A glutamate on one of the target's helices lies at the centre of this site, where the first two binding loops of a nanobody, CDR1 and CDR2, gather around it. The target is a dinitrogenase iron-molybdenum cofactor biosynthesis domain-containing protein from Thermohalobacteraceae.

Target sequence: MKICFTSTGETMESKLDPRFGRCKYFIIYDTETKEHKTVENSGAISAHGAGVSAAQQVEEAGVDVVITGKLGPNAMNILSAANINGFSGNQVSLEENLKLYEEGKLEKITKPGKAHHGM

Starting nanobody: QVQLVETGGGLVQPGGSLRLSCTASGFKFSDYNMNWVRQAPGKGLEWLSRIGFVLNTKKYADSVKGRFTISRDNAKNTLYLQMNSLQPDDTAVYFCARDEPGGVPGLEGIDSWGQGTQVTVSS

Predicted starting complex, target first:
Amino acid sequence: MKICFTSTGETMESKLDPRFGRCKYFIIYDTETKEHKTVENSGAISAHGAGVSAAQQVEEAGVDVVITGKLGPNAMNILSAANINGFSGNQVSLEENLKLYEEGKLEKITKPGKAHHGM
Amino acid sequence: QVQLVETGGGLVQPGGSLRLSCTASGFKFSDYNMNWVRQAPGKGLEWLSRIGFVLNTKKYADSVKGRFTISRDNAKNTLYLQMNSLQPDDTAVYFCARDEPGGVPGLEGIDSWGQGTQVTVSS
């Protein structure tokens, strides 16, 4: 299974970035290999459509789960259509969020946030 | 179709041991947290143990901690429960159970069940 985090930095020790569309990095963790890869968010500085761009990048990466803050309506529509489940992460490291996800302590995102910049 | 098939139940004397197995099919076993649950005669379901699929974190109910050991073999799609120091009140039907992805620990997070295997502890 592949888990995508929105991250402030380039490693699993980095803090979760709650901004889905405006995060600096996506970190994609593979639960089978225990390895991760870091992807710069190419849409982070876009004037508009950052949430859609982020959702498309995540979909193209073939991930199963996203751990982030909130999702805008358009981003959530794209992720839901691709069968990608979103979870609301905590303001801690990605390593800690991974433990919380396994323990079932992260809330599943079932409602979109308000549409605004960064979502 | 998701299938969970428990084996290894039977009659054992107090203080004895049994090893339960659960063979999984119809889903990617390595992507799921797995559980053991039991139901004693005339009682409700009791969650016993869980093993994580990411970190292989093991959790146990206080009633079985130190006596029971959960393990998994992803290559064989098999979940195990080693039960030691068995007592008469361990008599129950034992179920293998699969977690919903991202689900909470315990009964509320379970989305699929086996048929169960009977364990009877009696002299």

Every structure and change in binding here is computed, not measured. Numbering runs sequentially along each chain and follows no antibody scheme. Each edit is made to the best binder so far, called the reference.

## Trial 1

Q: Binder Lys28, in CDR1, forms a salt bridge with target Glu32. Does binding survive Lys28 to Tyr intact?

A: No, predicted binding weakens sharply, and no reliable complex emerges. Losing the charge pair is the likely cause.

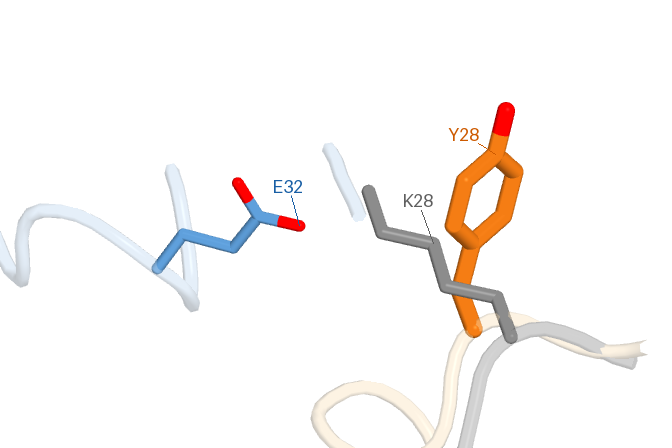
Lys28 to Tyr, with the old side chain gray, the new one orange and target Glu32 blue. The close-ups each come from a single predicted structure, whose polar contacts are dashed; the discussion ignores those that don't recur across predictions.

## Trial 2

Q: Binder Phe53, in CDR2, rests against target Met1, Thr31 and Tyr101. How does Phe53 to Leu compare with the reference?

A: It is predicted to underperform badly, and its placement is uncertain. Leucine is hydrophobic too, but probably cannot cover this patch as a flat ring does.

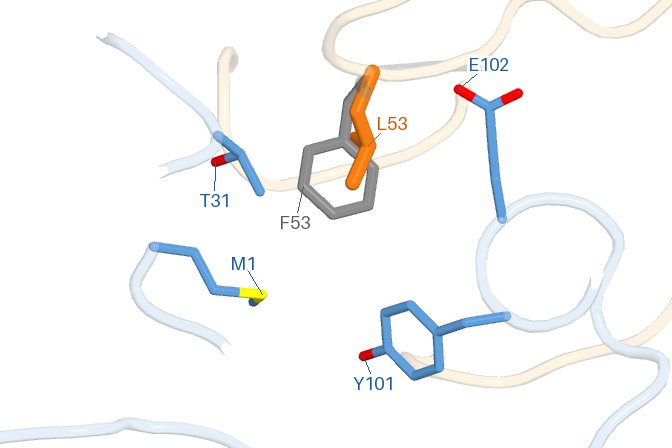
Phe53 to Leu beside target Met1, Thr31 and Tyr101.

## Trial 3

Q: Binder Thr57, in CDR2, hydrogen-bonds to the target's central glutamate, Glu102. Would Thr57 to Asn be a step backward?

A: Yes, modelled binding worsens greatly, with no dependable pose. Asparagine can also donate a hydrogen bond, but its donor may sit too far out.

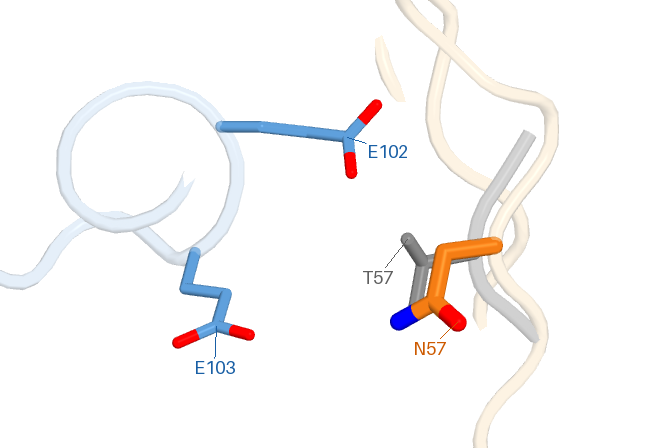
Thr57 to Asn near target Glu102 and Glu103.

## Trial 4

Q: Binder Asp31, in CDR1, touches target Met1 and lies near the like-charged target Glu32. Would Asp31 to Asn mature affinity?

A: No, predicted affinity stays about flat, so Asp31 remains. Asparagine keeps the contact, removes the like charge and hydrogen-bonds to the Met1 backbone. The repulsion apparently costs little.

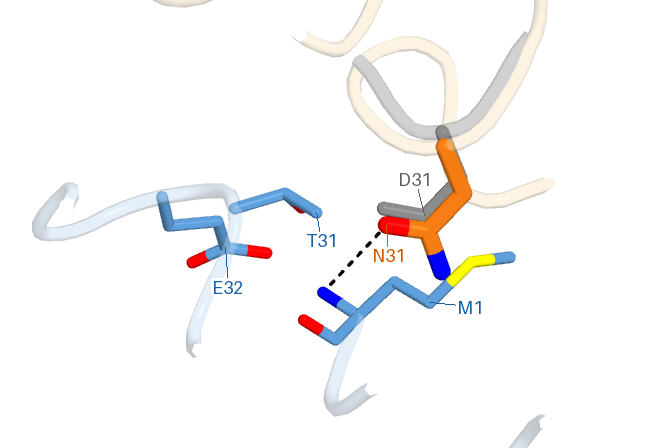
Asp31 to Asn with target Met1, Thr31 and Glu32.

## Trial 5

Q: Binder Val54, in CDR2, nestles against target Thr31, Leu98 and Glu102, while its backbone hydrogen-bonds to target Lys34 and Glu102. Does binding survive Val54 to Thr intact?

A: No, it is predicted to weaken severely, and the binder finds no convincing position. Threonine has nearly valine's shape, which suggests that its hydroxyl is unwelcome in this partly nonpolar spot.

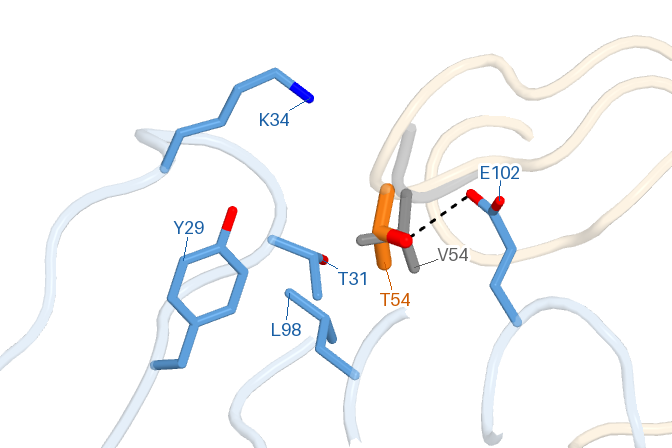
Val54 to Thr among target Thr31, Lys34, Leu98 and Glu102.

## Trial 6

Q: Binder Lys28 pairs with target Glu32. How does Lys28 to Asp compare with the reference?

A: It is expected to fall far short, and no trustworthy pose results. Aspartate may repel Glu32, although the result with neutral tyrosine suggests that losing the salt bridge is damaging enough.

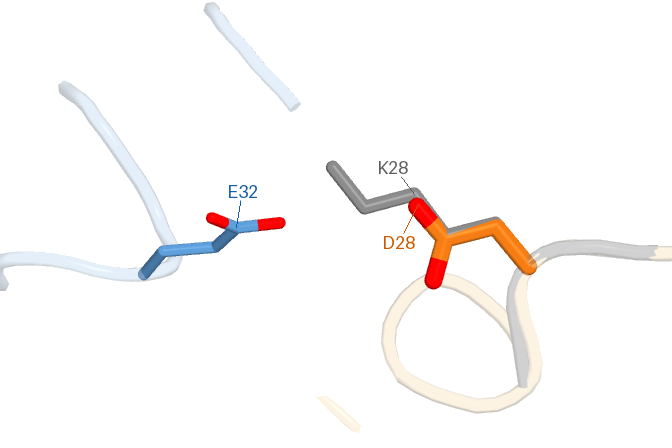
Lys28 to Asp beside target Glu32.

## Trial 7

Q: Binder Val104, in CDR3, only grazes target Gly104. Would Val104 to Pro be a step backward?

A: No, it is a predicted step forward and becomes the reference. Proline makes equally little contact, but binder Arg50 gains a hydrogen bond to the backbone of target Glu103. The benefit may be indirect, through a stiffer loop.

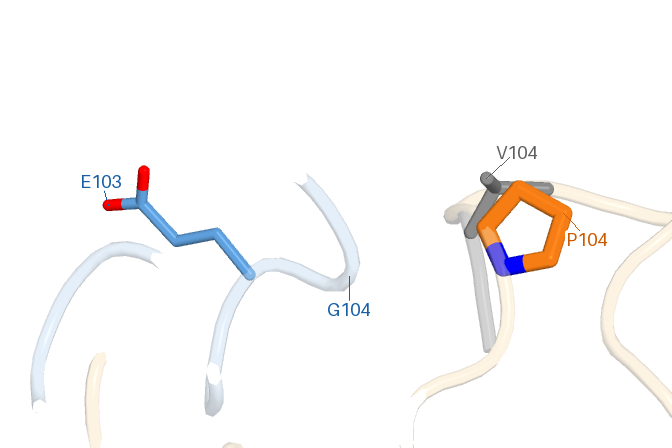
Val104 to Pro near target Glu103 and Gly104.

## Trial 8

Q: Binder Gly52, in CDR2, lightly brushes target Glu102. Would Gly52 to Asn count as affinity-maturing?

A: No, computed affinity erodes steeply, leaving the pose unresolved. A side chain here may crowd Glu102 or distort the loop around it.

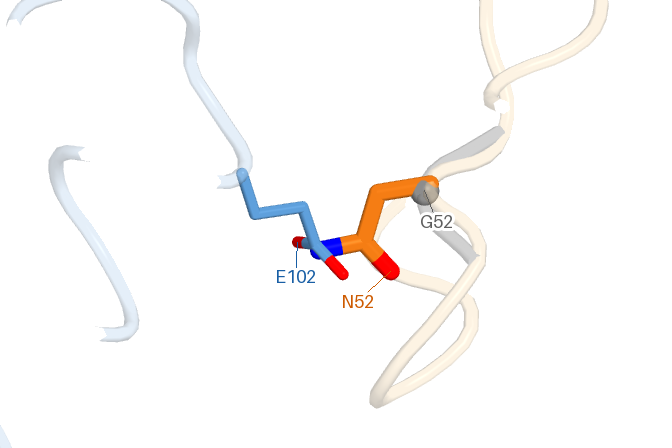
Gly52 to Asn beside target Glu102.

## Trial 9

Q: In the current reference, binder Val54 contacts target Tyr29, Thr31 and Leu98. Does binding survive Val54 to Ile intact?

A: Yes, and it is predicted to improve, so the edit is kept. Isoleucine trades Tyr29 for target Tyr101 and Glu102 while retaining the other contacts and both backbone hydrogen bonds. Its extra carbon probably fills the space better, with none of threonine's polarity.

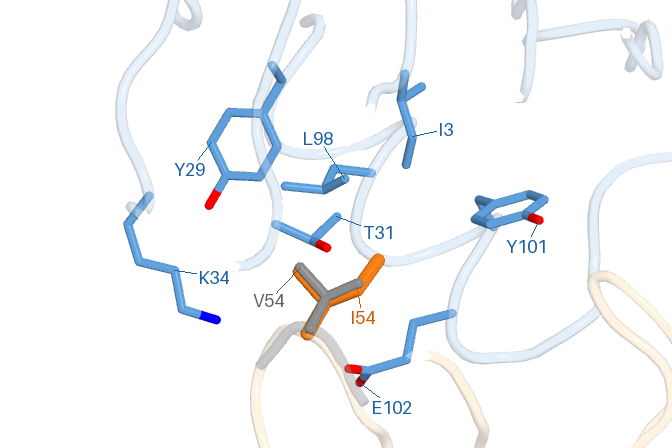
Val54 to Ile among target Tyr29, Thr31, Leu98, Tyr101 and Glu102.

## Trial 10

Q: Binder Phe53 covers target Met1, Thr31 and Tyr101, and its backbone now hydrogen-bonds to target Glu102. How does Phe53 to Thr fare against the reference?

A: It is predicted to do far worse, with no clear docking position. Small, polar threonine probably leaves the patch largely uncovered.

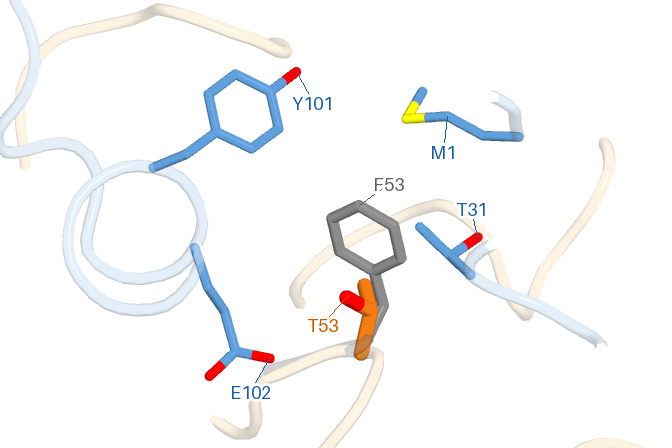
Phe53 to Thr with target Met1, Thr31, Tyr101 and Glu102.

## Trial 11

Q: Binder Pro105, in CDR3, skims target Glu103 and Gly104. Would Pro105 to Ala be a step backward?

A: No, the prediction is more like standing still, and Pro105 stays. Alanine just reaches Glu103, so this peripheral side chain seems to contribute little.

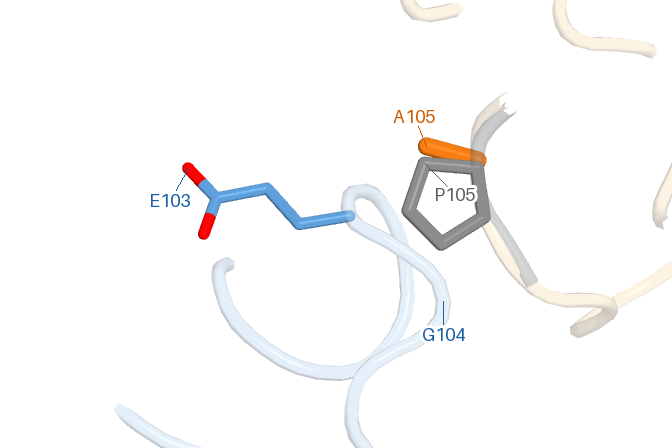
Pro105 to Ala near target Glu103 and Gly104.

## Trial 12

Q: The ring of binder Phe53 lies against target Met1, Thr31 and Tyr101. Would Phe53 to Ile mature affinity?

A: No, predicted affinity drops heavily, and the binder cannot be placed reliably. A branched aliphatic chain suits neighbouring position 54 but apparently cannot replace this ring.

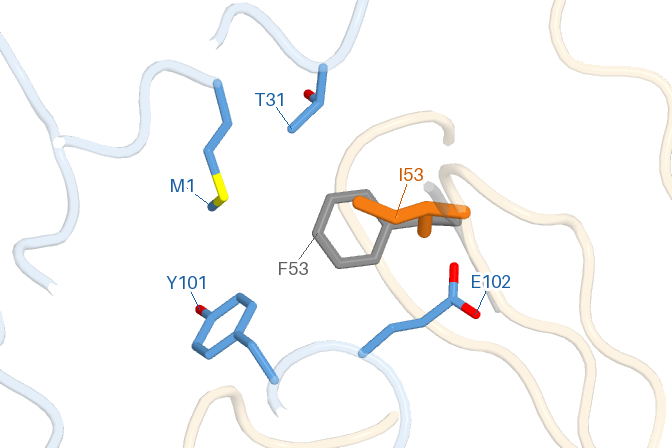
Phe53 to Ile beside target Met1, Thr31 and Tyr101.

## Trial 13

Q: Binder Asn33, in CDR1, hydrogen-bonds to the backbone of target Glu102. Does binding survive Asn33 to His intact?

A: No, modelled binding weakens greatly. Histidine presses against Glu102 without that bond. Binder Arg50 loses its bond to target Glu103, and binder Phe53 loses both its contact with target Tyr101 and its backbone bond to Glu102. The bulkier ring probably pushes its neighbours out of position.

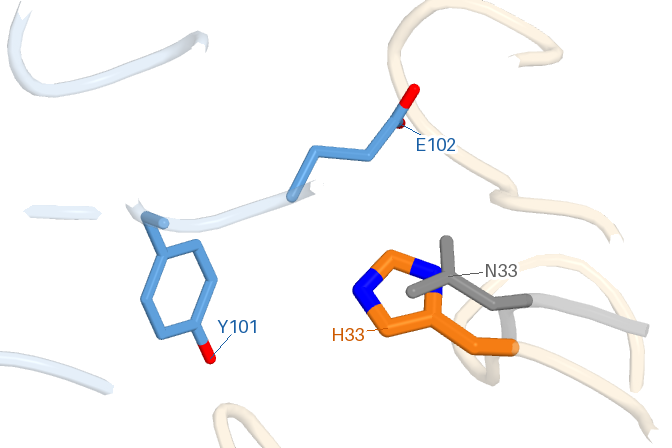
Asn33 to His near target Tyr101 and Glu102.

## Trial 14

Q: Binder Leu55, in CDR2, leans on target Lys99 and Glu102, and its backbone hydrogen-bonds to the latter. How does Leu55 to Gly compare with the reference?

A: It is expected to underperform by a wide margin, with no credible pose. Glycine has no side chain to pack against the helix and may also loosen the loop.

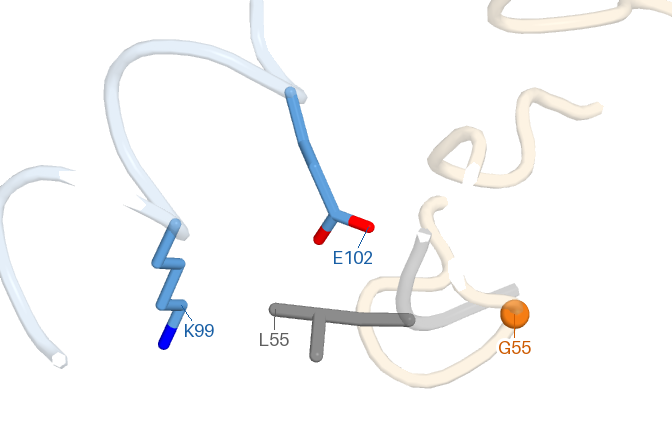
Leu55 to Gly with target Lys99 and Glu102.

## Trial 15

Q: Binder Phe53 still meets target Met1, Thr31 and Tyr101. With Ile54 and Pro104 now in the binder, would Phe53 to Leu be a step backward?

A: Yes, predicted binding is again far worse and the pose uncertain. The gains elsewhere do not appear to compensate for the missing ring.

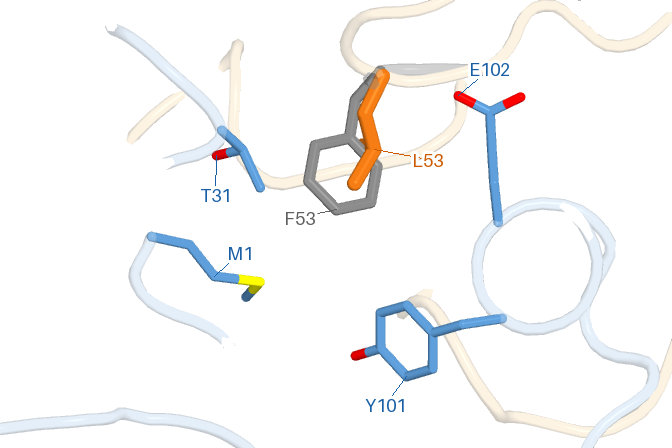
Phe53 to Leu among target Met1, Thr31, Tyr101 and Glu102.

## Trial 16

Q: Binder Leu55 sits against target Lys99 and Glu102. Would Leu55 to Tyr be an affinity-maturing edit?

A: Yes, it is predicted to mature affinity and joins the reference. Tyrosine keeps those contacts and the backbone bond, and adds target Leu98. Its broad ring likely covers more of the helix.

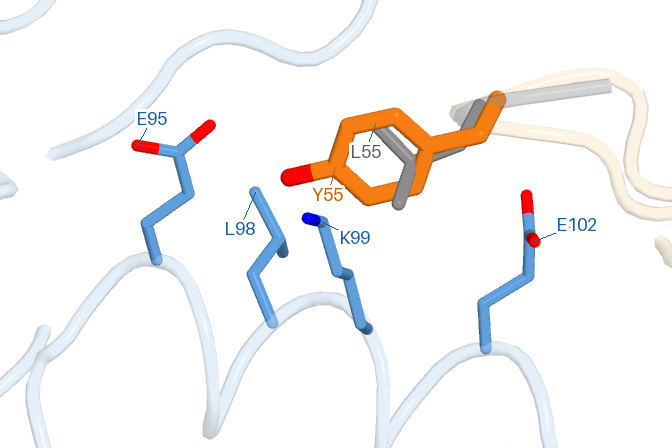
Leu55 to Tyr alongside target Glu95, Leu98, Lys99 and Glu102.

## Trial 17

Q: Binder Asn56, in CDR2, has only marginal contact with target Glu102. Does binding survive Asn56 to Gly intact?

A: Yes, predicted binding is about unchanged, and the reference keeps Asn56. The glycine backbone hydrogen-bonds to Glu102, and binder Ser30 gains a bond to target Glu32. The contacts do not explain why no benefit follows.

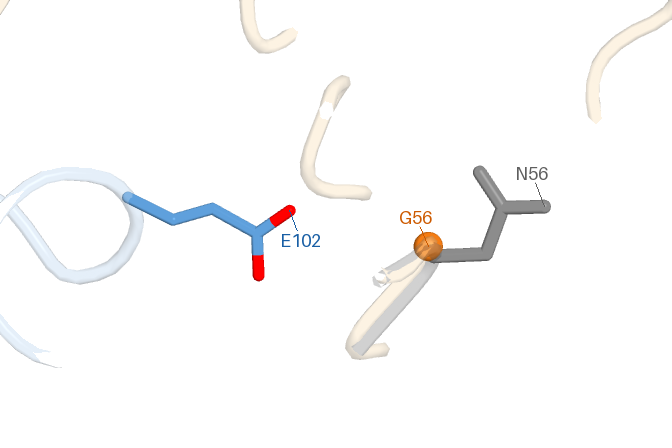
Asn56 to Gly beside target Glu102.

## Trial 18

Q: Binder Tyr55 spans target Leu98, Lys99 and Glu102. How does Tyr55 to Asp fare against the reference?

A: It is predicted to underperform severely. Aspartate keeps the backbone bond and forms a salt bridge with target Lys34, while binder Phe53 gains packing against Glu102. However, tyrosine's packing disappears and a negative charge arrives beside Glu102, which together probably outweigh those gains.

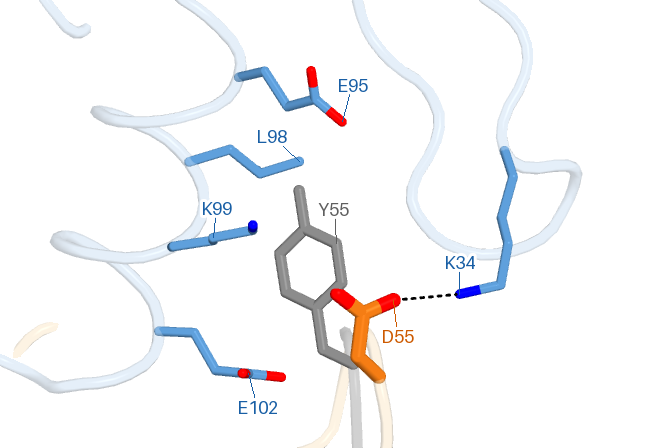
Tyr55 to Asp with target Lys34, Leu98, Lys99 and Glu102.

## What the target wants

The best design carries Val54 to Ile, Leu55 to Tyr and Val104 to Pro. It is predicted to bind far better than the start, with a confidently modelled interface.

Final nanobody: QVQLVETGGGLVQPGGSLRLSCTASGFKFSDYNMNWVRQAPGKGLEWLSRIGFIYNTKKYADSVKGRFTISRDNAKNTLYLQMNSLQPDDTAVYFCARDEPGGPPGLEGIDSWGQGTQVTVSS

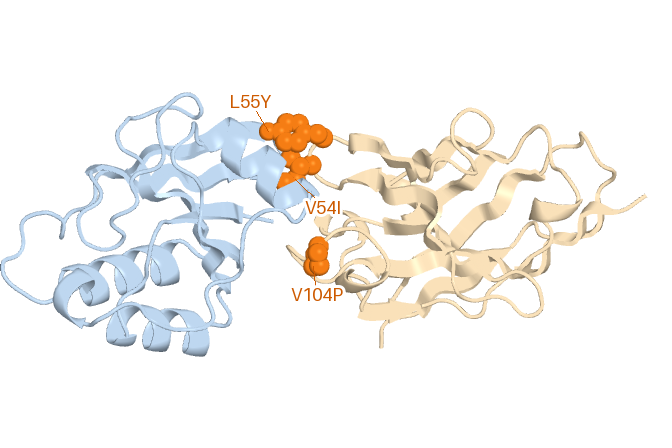
The final complex, with the target pale blue, the binder pale orange and side chains that differ from the start as orange spheres.

The predictions favor a binder that surrounds target Glu102 with hydrogen bonds. Binder Thr57 and the backbone of positions 53 to 55 bond to it, while binder Asn33 and Arg50 hold the target backbone at Glu102 and Glu103, respectively.

Around this network, they favor close packing from the binder: phenylalanine's aromatic ring at 53, nonpolar isoleucine at 54 and a broad tyrosine at 55. A positive charge at 28 complements target Glu32, and proline at binder position 104 seems to help indirectly. Binder positions 31, 56 and 105 each tolerate the one edit tried.

The predictions argue against losing the charge at 28 or the ring at 53, adding polarity at 54, and placing glycine or an acid at 55. They also disfavor the larger side chains tried at 33, 52 and 57, where the fit around the central glutamate appears tight.